# Editing a minibinder against a bacterial Aha1-like protein

The starting design is a 73-residue, three-helix minibinder that lies against a largely helical face of its target, a bacterial Activator of Hsp90 ATPase homologue 1/2-like C-terminal domain-containing protein. All structures, and the effects of all edits, are computed predictions rather than measurements.

Target sequence: MSAKPVEIIEIFDTSIDKVWTALTTKSAFDKWYFDIETFVPEVGFDFEFYGGSYLHHCKIVEIEPTKKLVYTWKYPVYEGNSIVTFRLEELTDEIGPQTKLTLIHEGIETFPPDDKNFSRESFEAGWTEIIRISLKNYLEGNSEEDSKVE

Starting design: SKKYEEKLKKIDEYFDKQMKELAKIVLKEKGFEDDEITEELIQELVNEMLKHPGFFTQYMAFKRSKLLKKLLQ

The binder's helix 3 sets Phe55, Phe56, Tyr59 and Phe62 against a patch that includes target Phe34, Trp127 and Ile130, while helix 1 runs past target Thr128, Glu129 and Arg132. Each variant edits the running best, initially this design.

## 1. Gln58 to Phe

Binder Gln58, in helix 3, rests against target Gly51 and Tyr54. Does an aromatic ring suit this spot?

Result: The calculation disfavors it and finds no reliable pose. A rigid ring may fit less easily here than flexible, polar glutamine.

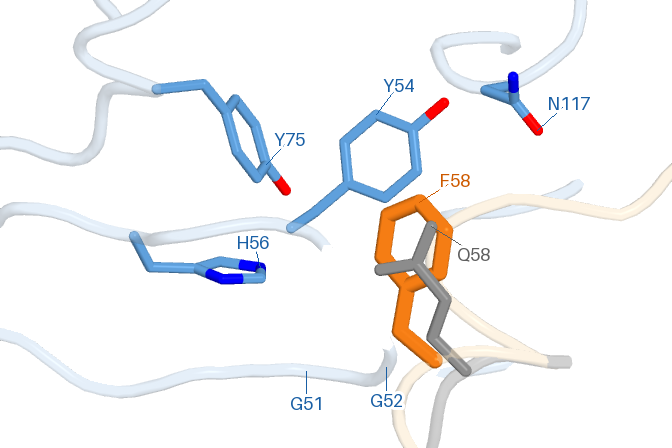
Gln58 to Phe near target Gly51 and Tyr54, with the old side chain gray, the new one orange and target residues blue. Here and below, any dashes link polar atoms that lie close in one sampled model; some don't hold up in repeat predictions, and the text doesn't count them.

## 2. Phe55 to Trp

Binder Phe55, in helix 3, nestles among target Phe34, Trp73, Phe123, Gly126, Trp127 and Ile130. How does a larger ring fare?

Result: It is strongly disfavored, and the binder's placement becomes uncertain. The pocket probably lacks room for tryptophan.

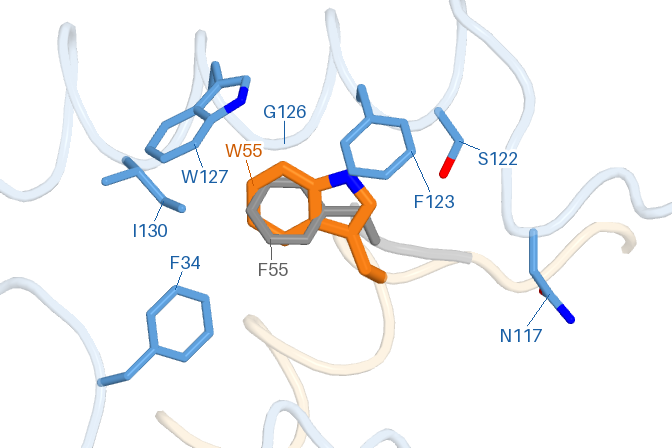
Phe55 to Trp among target Phe34, Phe123, Trp127 and Ile130.

## 3. Tyr59 to Phe

Binder Tyr59, in helix 3, touches target Tyr33, Phe34, Glu129 and Ile130, and hydrogen-bonds to Ser134 and the Trp32 backbone. What follows from removing its hydroxyl?

Result: The calculation favors this variant, which becomes the running best. Both hydrogen bonds go, but the ring keeps its neighbors and lies against Ser134. The binder shifts, its Tyr14 now hydrogen-bonding to target Glu129. Perhaps the hydroxyl's bonds do not repay the cost of burying it.

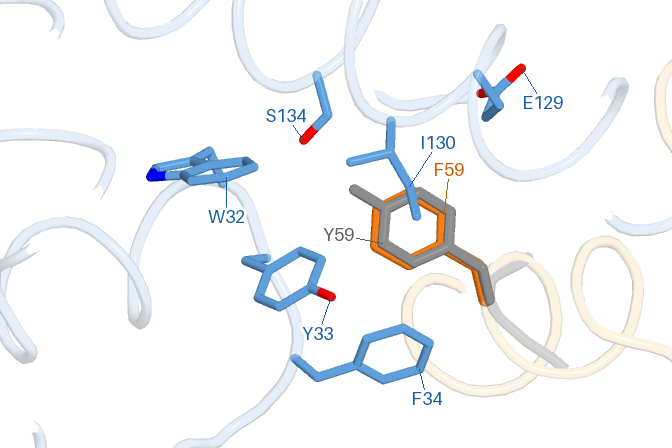
Tyr59 to Phe beside target Trp32, Phe34 and Ser134.

## 4. Ile25 to Lys

Binder Ile25, in helix 1, now only grazes target Glu121. What does a positive charge do here?

Result: Lysine is heavily disfavored. It merely brushes target Thr128, forming no salt bridge, and the binder moves. A compact, nonpolar side chain may seat this helix better.

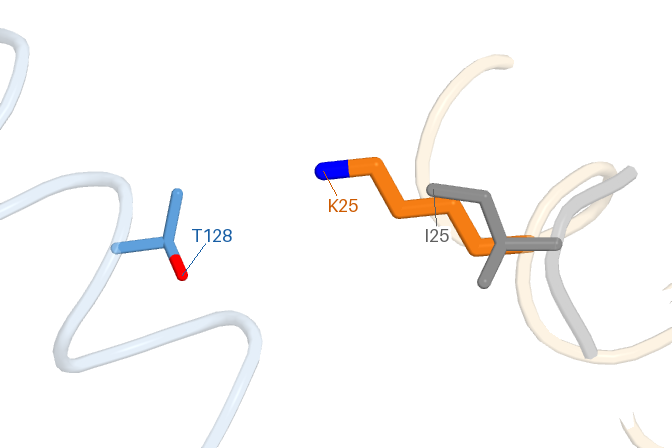
Ile25 to Lys near target Thr128, with the old binder overlaid on the new pose.

## 5. Lys3 to Ala

Binder Lys3, early in helix 1, makes marginal contact with target Asp146. Does trimming it matter?

Result: The calculation is indifferent, and Lys3 stays. Alanine has no lasting target contact, suggesting that this peripheral charge contributes little.

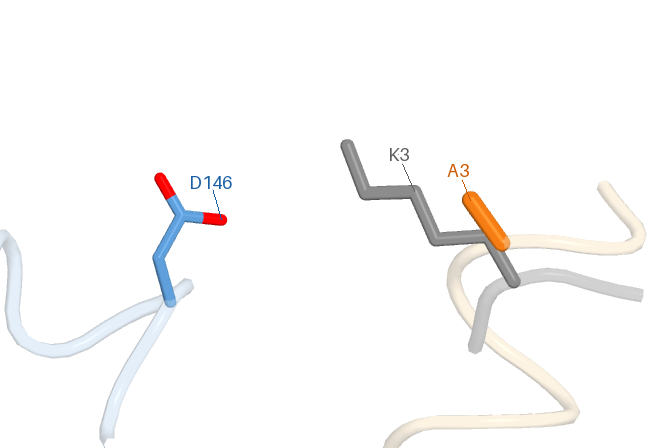
Lys3 to Ala near target Asp146.

## 6. Lys70 to Pro

Binder Lys70, late in helix 3, has no persistent target contact in the running best. How is proline received?

Result: The calculation disfavors it by a wide margin. Proline makes no steady contact either, yet the pose shifts and binder Tyr14 loses target Glu129. Lacking a backbone NH, proline probably distorts the helix end.

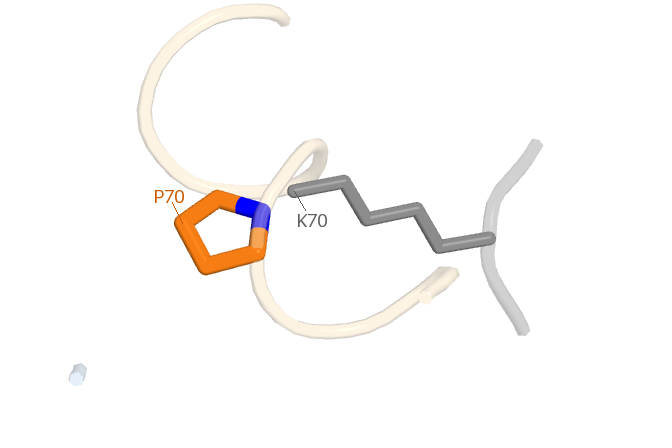
Lys70 to Pro, with the old binder overlaid on the new pose and no target residue close enough to draw.

## 7. Met49 to Leu and His52 to Tyr

Binder Met49, in helix 2, has no steady partner, while His52, in the following loop, touches target Asn117. What do these edits do together?

Result: The pair is favored and carried forward. Leu49 meets target Ala125, and Tyr52 touches both Lys116 and Asn117. In the shifted pose, binder Tyr14 trades target Glu129 for Glu145, Lys148 and Val149. The added packing may help, but this variant cannot divide the credit.

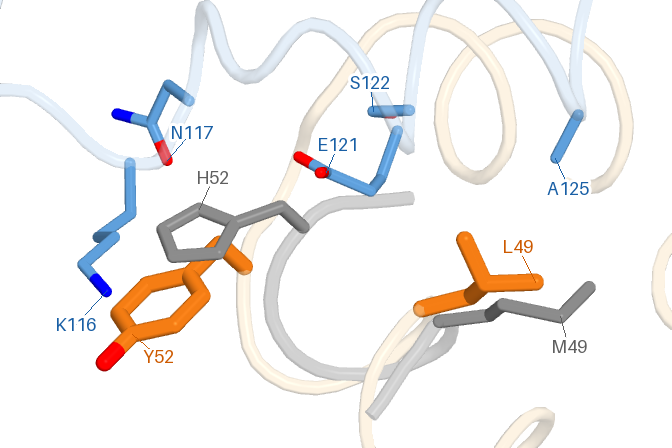
Met49 to Leu and His52 to Tyr near target Lys116, Asn117 and Ala125, with the old binder overlaid on the new pose.

## 8. Leu49 to Met

Binder Leu49 leans on target Ala125. What happens when methionine returns while Tyr52 remains?

Result: The reversal is disfavored. The Ala125 contact disappears and binder Tyr14 returns to target Glu129. Leucine therefore contributes in its own right, probably because its branched shape sits more steadily on the small alanine.

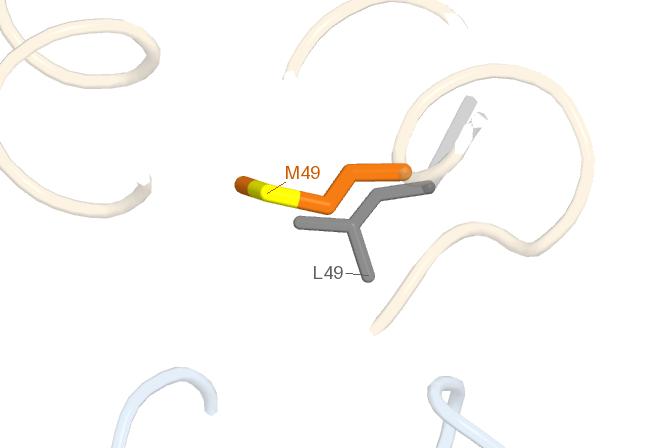
Leu49 to Met, with the old binder overlaid on the new pose and no target residue near enough to show.

## 9. Leu22 to Gln and Tyr52 to His

Binder Leu22, in helix 1, contacts target Ala125, Thr128 and Glu129; Tyr52 contacts Lys116 and Asn117. How do glutamine and histidine compare?

Result: They are sharply disfavored, so neither is kept. Gln22 only skims Ala125 and Thr128, His52 scarcely reaches Asn117, and binder Leu49 loses Ala125. Looser packing may be responsible, though neither edit can be singled out.

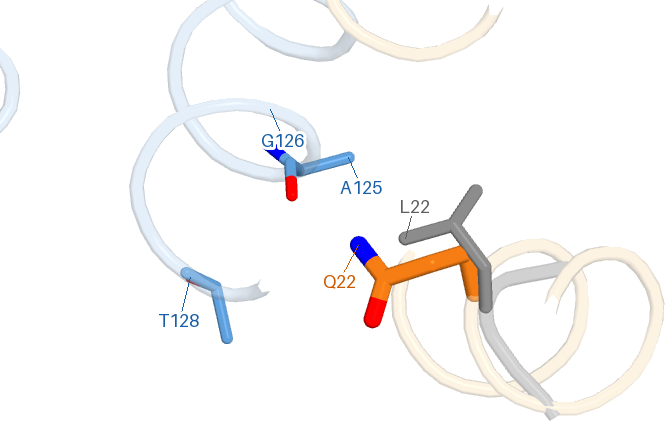
Leu22 to Gln near target Ala125 and Thr128, with the old binder overlaid on the new pose.

## 10. Ile25 to His

Binder Ile25 now sits against target Ile133. Does a polar ring suit it?

Result: The calculation strongly disfavors histidine, although it touches target Thr128 and hydrogen-bonds to Arg132. That exposed bond apparently fails to replace the nonpolar contact with Ile133.

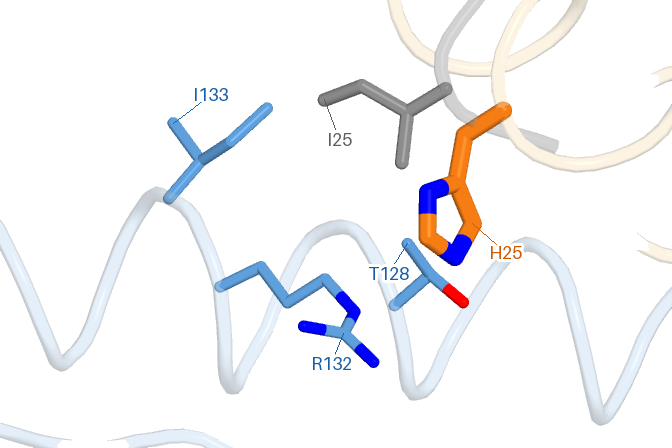
Ile25 to His beside target Thr128, Arg132 and Ile133.

## 11. Ile25 to Tyr

Again binder Ile25 starts against target Ile133. What about tyrosine?

Result: It is disfavored, though less severely. Tyr25 also exchanges Ile133 for Thr128 and a hydrogen bond to Arg132, while binder Glu29 loses its salt bridge to that arginine. Isoleucine's compact, aliphatic shape seems the better fit.

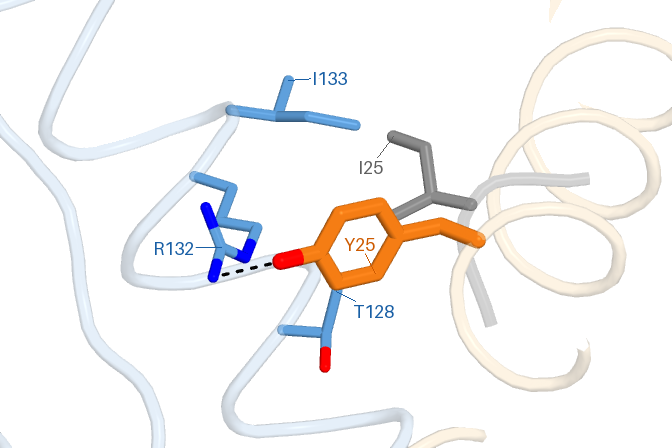
Ile25 to Tyr beside target Thr128, Arg132 and Ile133.

## 12. Leu49 to Ala

Binder Leu49 covers target Ala125. How does a much smaller nonpolar residue do?

Result: Alanine is greatly disfavored. It makes no steady target contact, presumably being too short to span the gap.

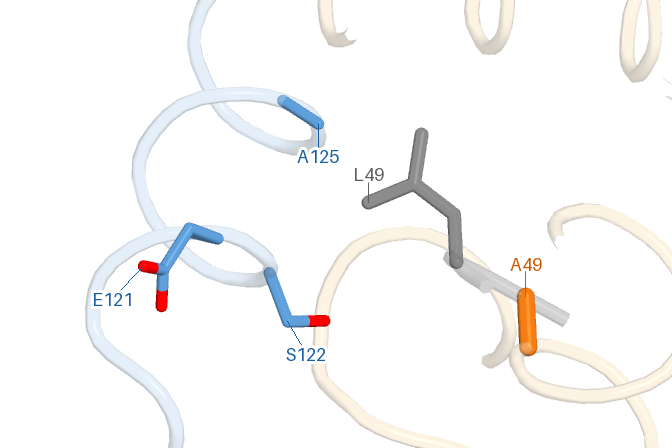
Leu49 to Ala near target Glu121, Ser122 and Ala125.

## 13. Phe55 to Trp

Binder Phe55 still occupies the pocket around target Phe123 and Trp127. Does tryptophan behave differently with Leu49, Tyr52 and Phe59 present?

Result: Once more the calculation strongly disfavors it and yields no dependable pose. The apparent size limit holds in both backgrounds.

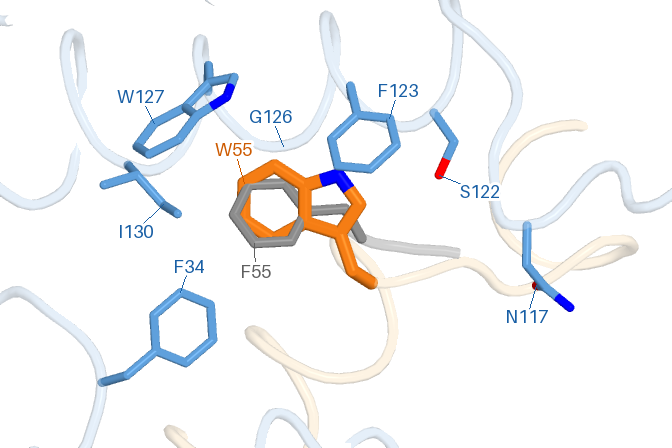
Phe55 to Trp among target Phe34, Phe123, Gly126 and Trp127.

## 14. Lys70 to Arg

In the current pose, binder Lys70 forms a salt bridge with target Asp146. What does arginine change?

Result: The calculation has no clear preference, so lysine remains. Arginine keeps the bridge, and either helix-compatible cation seems adequate.

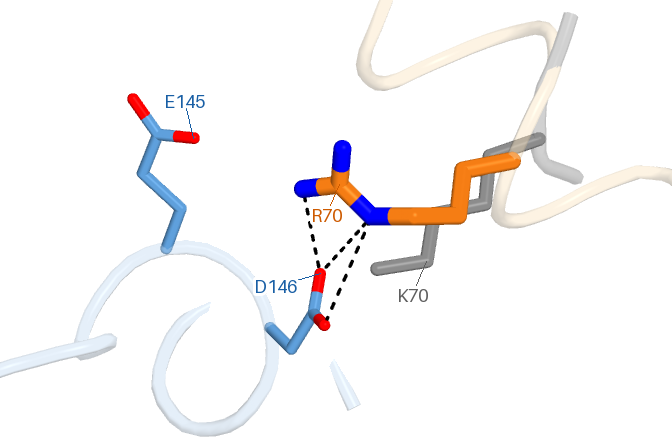
Lys70 to Arg near target Glu145 and Asp146.

## 15. Lys17 to Phe

Binder Lys17, in helix 1, lies near the like-charged target Lys148. What comes of replacing it with a neutral ring?

Result: The outcome is essentially unchanged, and Lys17 stays. Phenylalanine hardly reaches Lys148, and binder Tyr14 loses target Val149. Any repulsion here may be mild, screened by water.

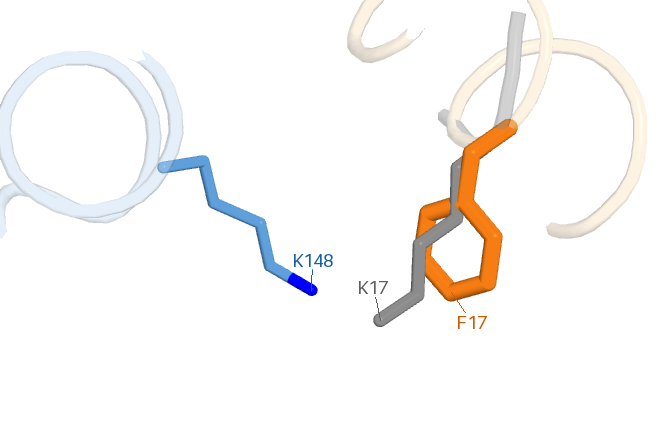
Lys17 to Phe near target Lys148.

## 16. Tyr14 to Met and Phe59 to Met

Binder Tyr14, in helix 1, touches target Glu145, Lys148 and Val149; Phe59 touches Tyr33, Phe34, Glu129, Ile130 and Ser134. How do two flexible chains compare with these rings?

Result: The calculation heavily disfavors the pair. Met14 moves to Glu144, and Met59 gains Gly126 but loses Tyr33 and Ser134. Binder Phe55 also loses target Trp127. The rings may fill these sites better, but their separate roles are unresolved.

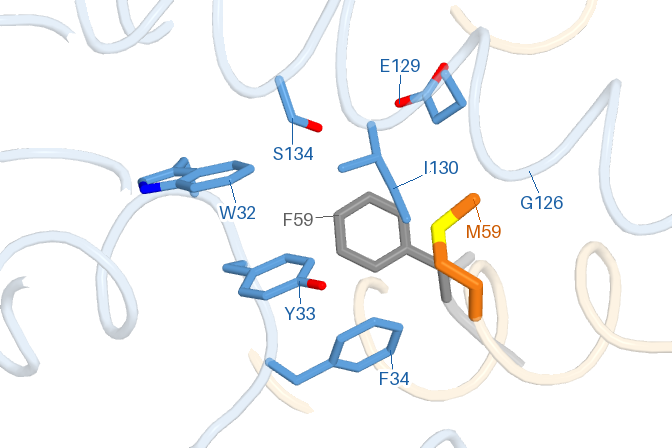
Phe59 to Met among target Tyr33, Phe34, Gly126 and Ile130.

## 17. Leu22 to Gly

Binder Leu22 lies against target Ala125, Thr128 and Glu129. What happens without its side chain?

Result: Glycine is favored and enters the running best. It makes only glancing contacts, but binder Glu21 now meets target Ile133 and binder Ile25 meets target Arg132. The salt bridge from binder Lys63 to target Glu129 is lost. Removing bulk may let helix 1 settle closer, despite glycine's usual cost to a helix.

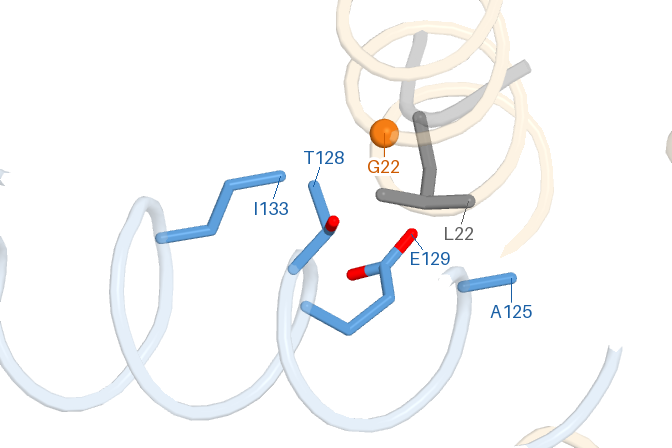
Leu22 to Gly near target Thr128, Glu129 and Ile133.

## 18. Tyr52 to Asn

Binder Tyr52 now rests on target Lys116. How does a small amide compare?

Result: Neither is clearly favored, and tyrosine is retained. Asparagine also touches Lys116, so a ring seems unnecessary in this background.

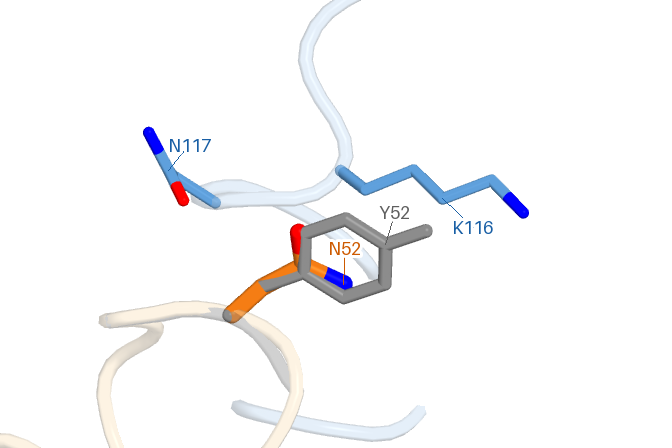
Tyr52 to Asn near target Lys116 and Asn117.

## What this target wants

The overall best is variant 17, combining Leu22 to Gly, Met49 to Leu, His52 to Tyr and Tyr59 to Phe. The calculation strongly favors it over the start, and its predicted interface is confident.

Final design: SKKYEEKLKKIDEYFDKQMKEGAKIVLKEKGFEDDEITEELIQELVNELLKYPGFFTQFMAFKRSKLLKKLLQ

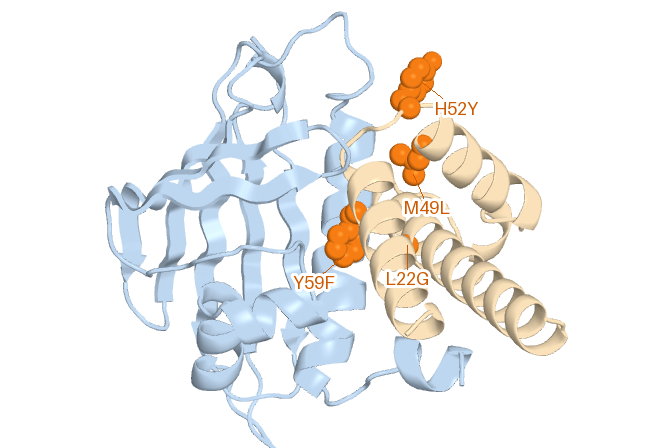
The final complex, with the target pale blue, the binder pale orange and side chains that differ from the start as orange spheres.

The predictions favor an aromatic core on binder helix 3: Phe55 in the pocket around target Phe123 and Trp127, and Phe59, without a hydroxyl, against target Phe34 and Ile130. Binder Phe56 and Phe62 flank them, though neither is tested.

Around that core, fit appears to matter more than added hydrogen bonds. The favored binder residues are branched, nonpolar Leu49 on target Ala125, compact Ile25 on target Ile133, and glycine at 22. Binder positions 3, 17, 52 and 70 each tolerate at least one substitute.

The predictions argue against tryptophan at binder position 55, phenylalanine at 58, methionine or alanine at 49, lysine or polar rings at 25, and proline at 70. They also disfavor Gln22 with His52, and Met14 with Met59, as pairs.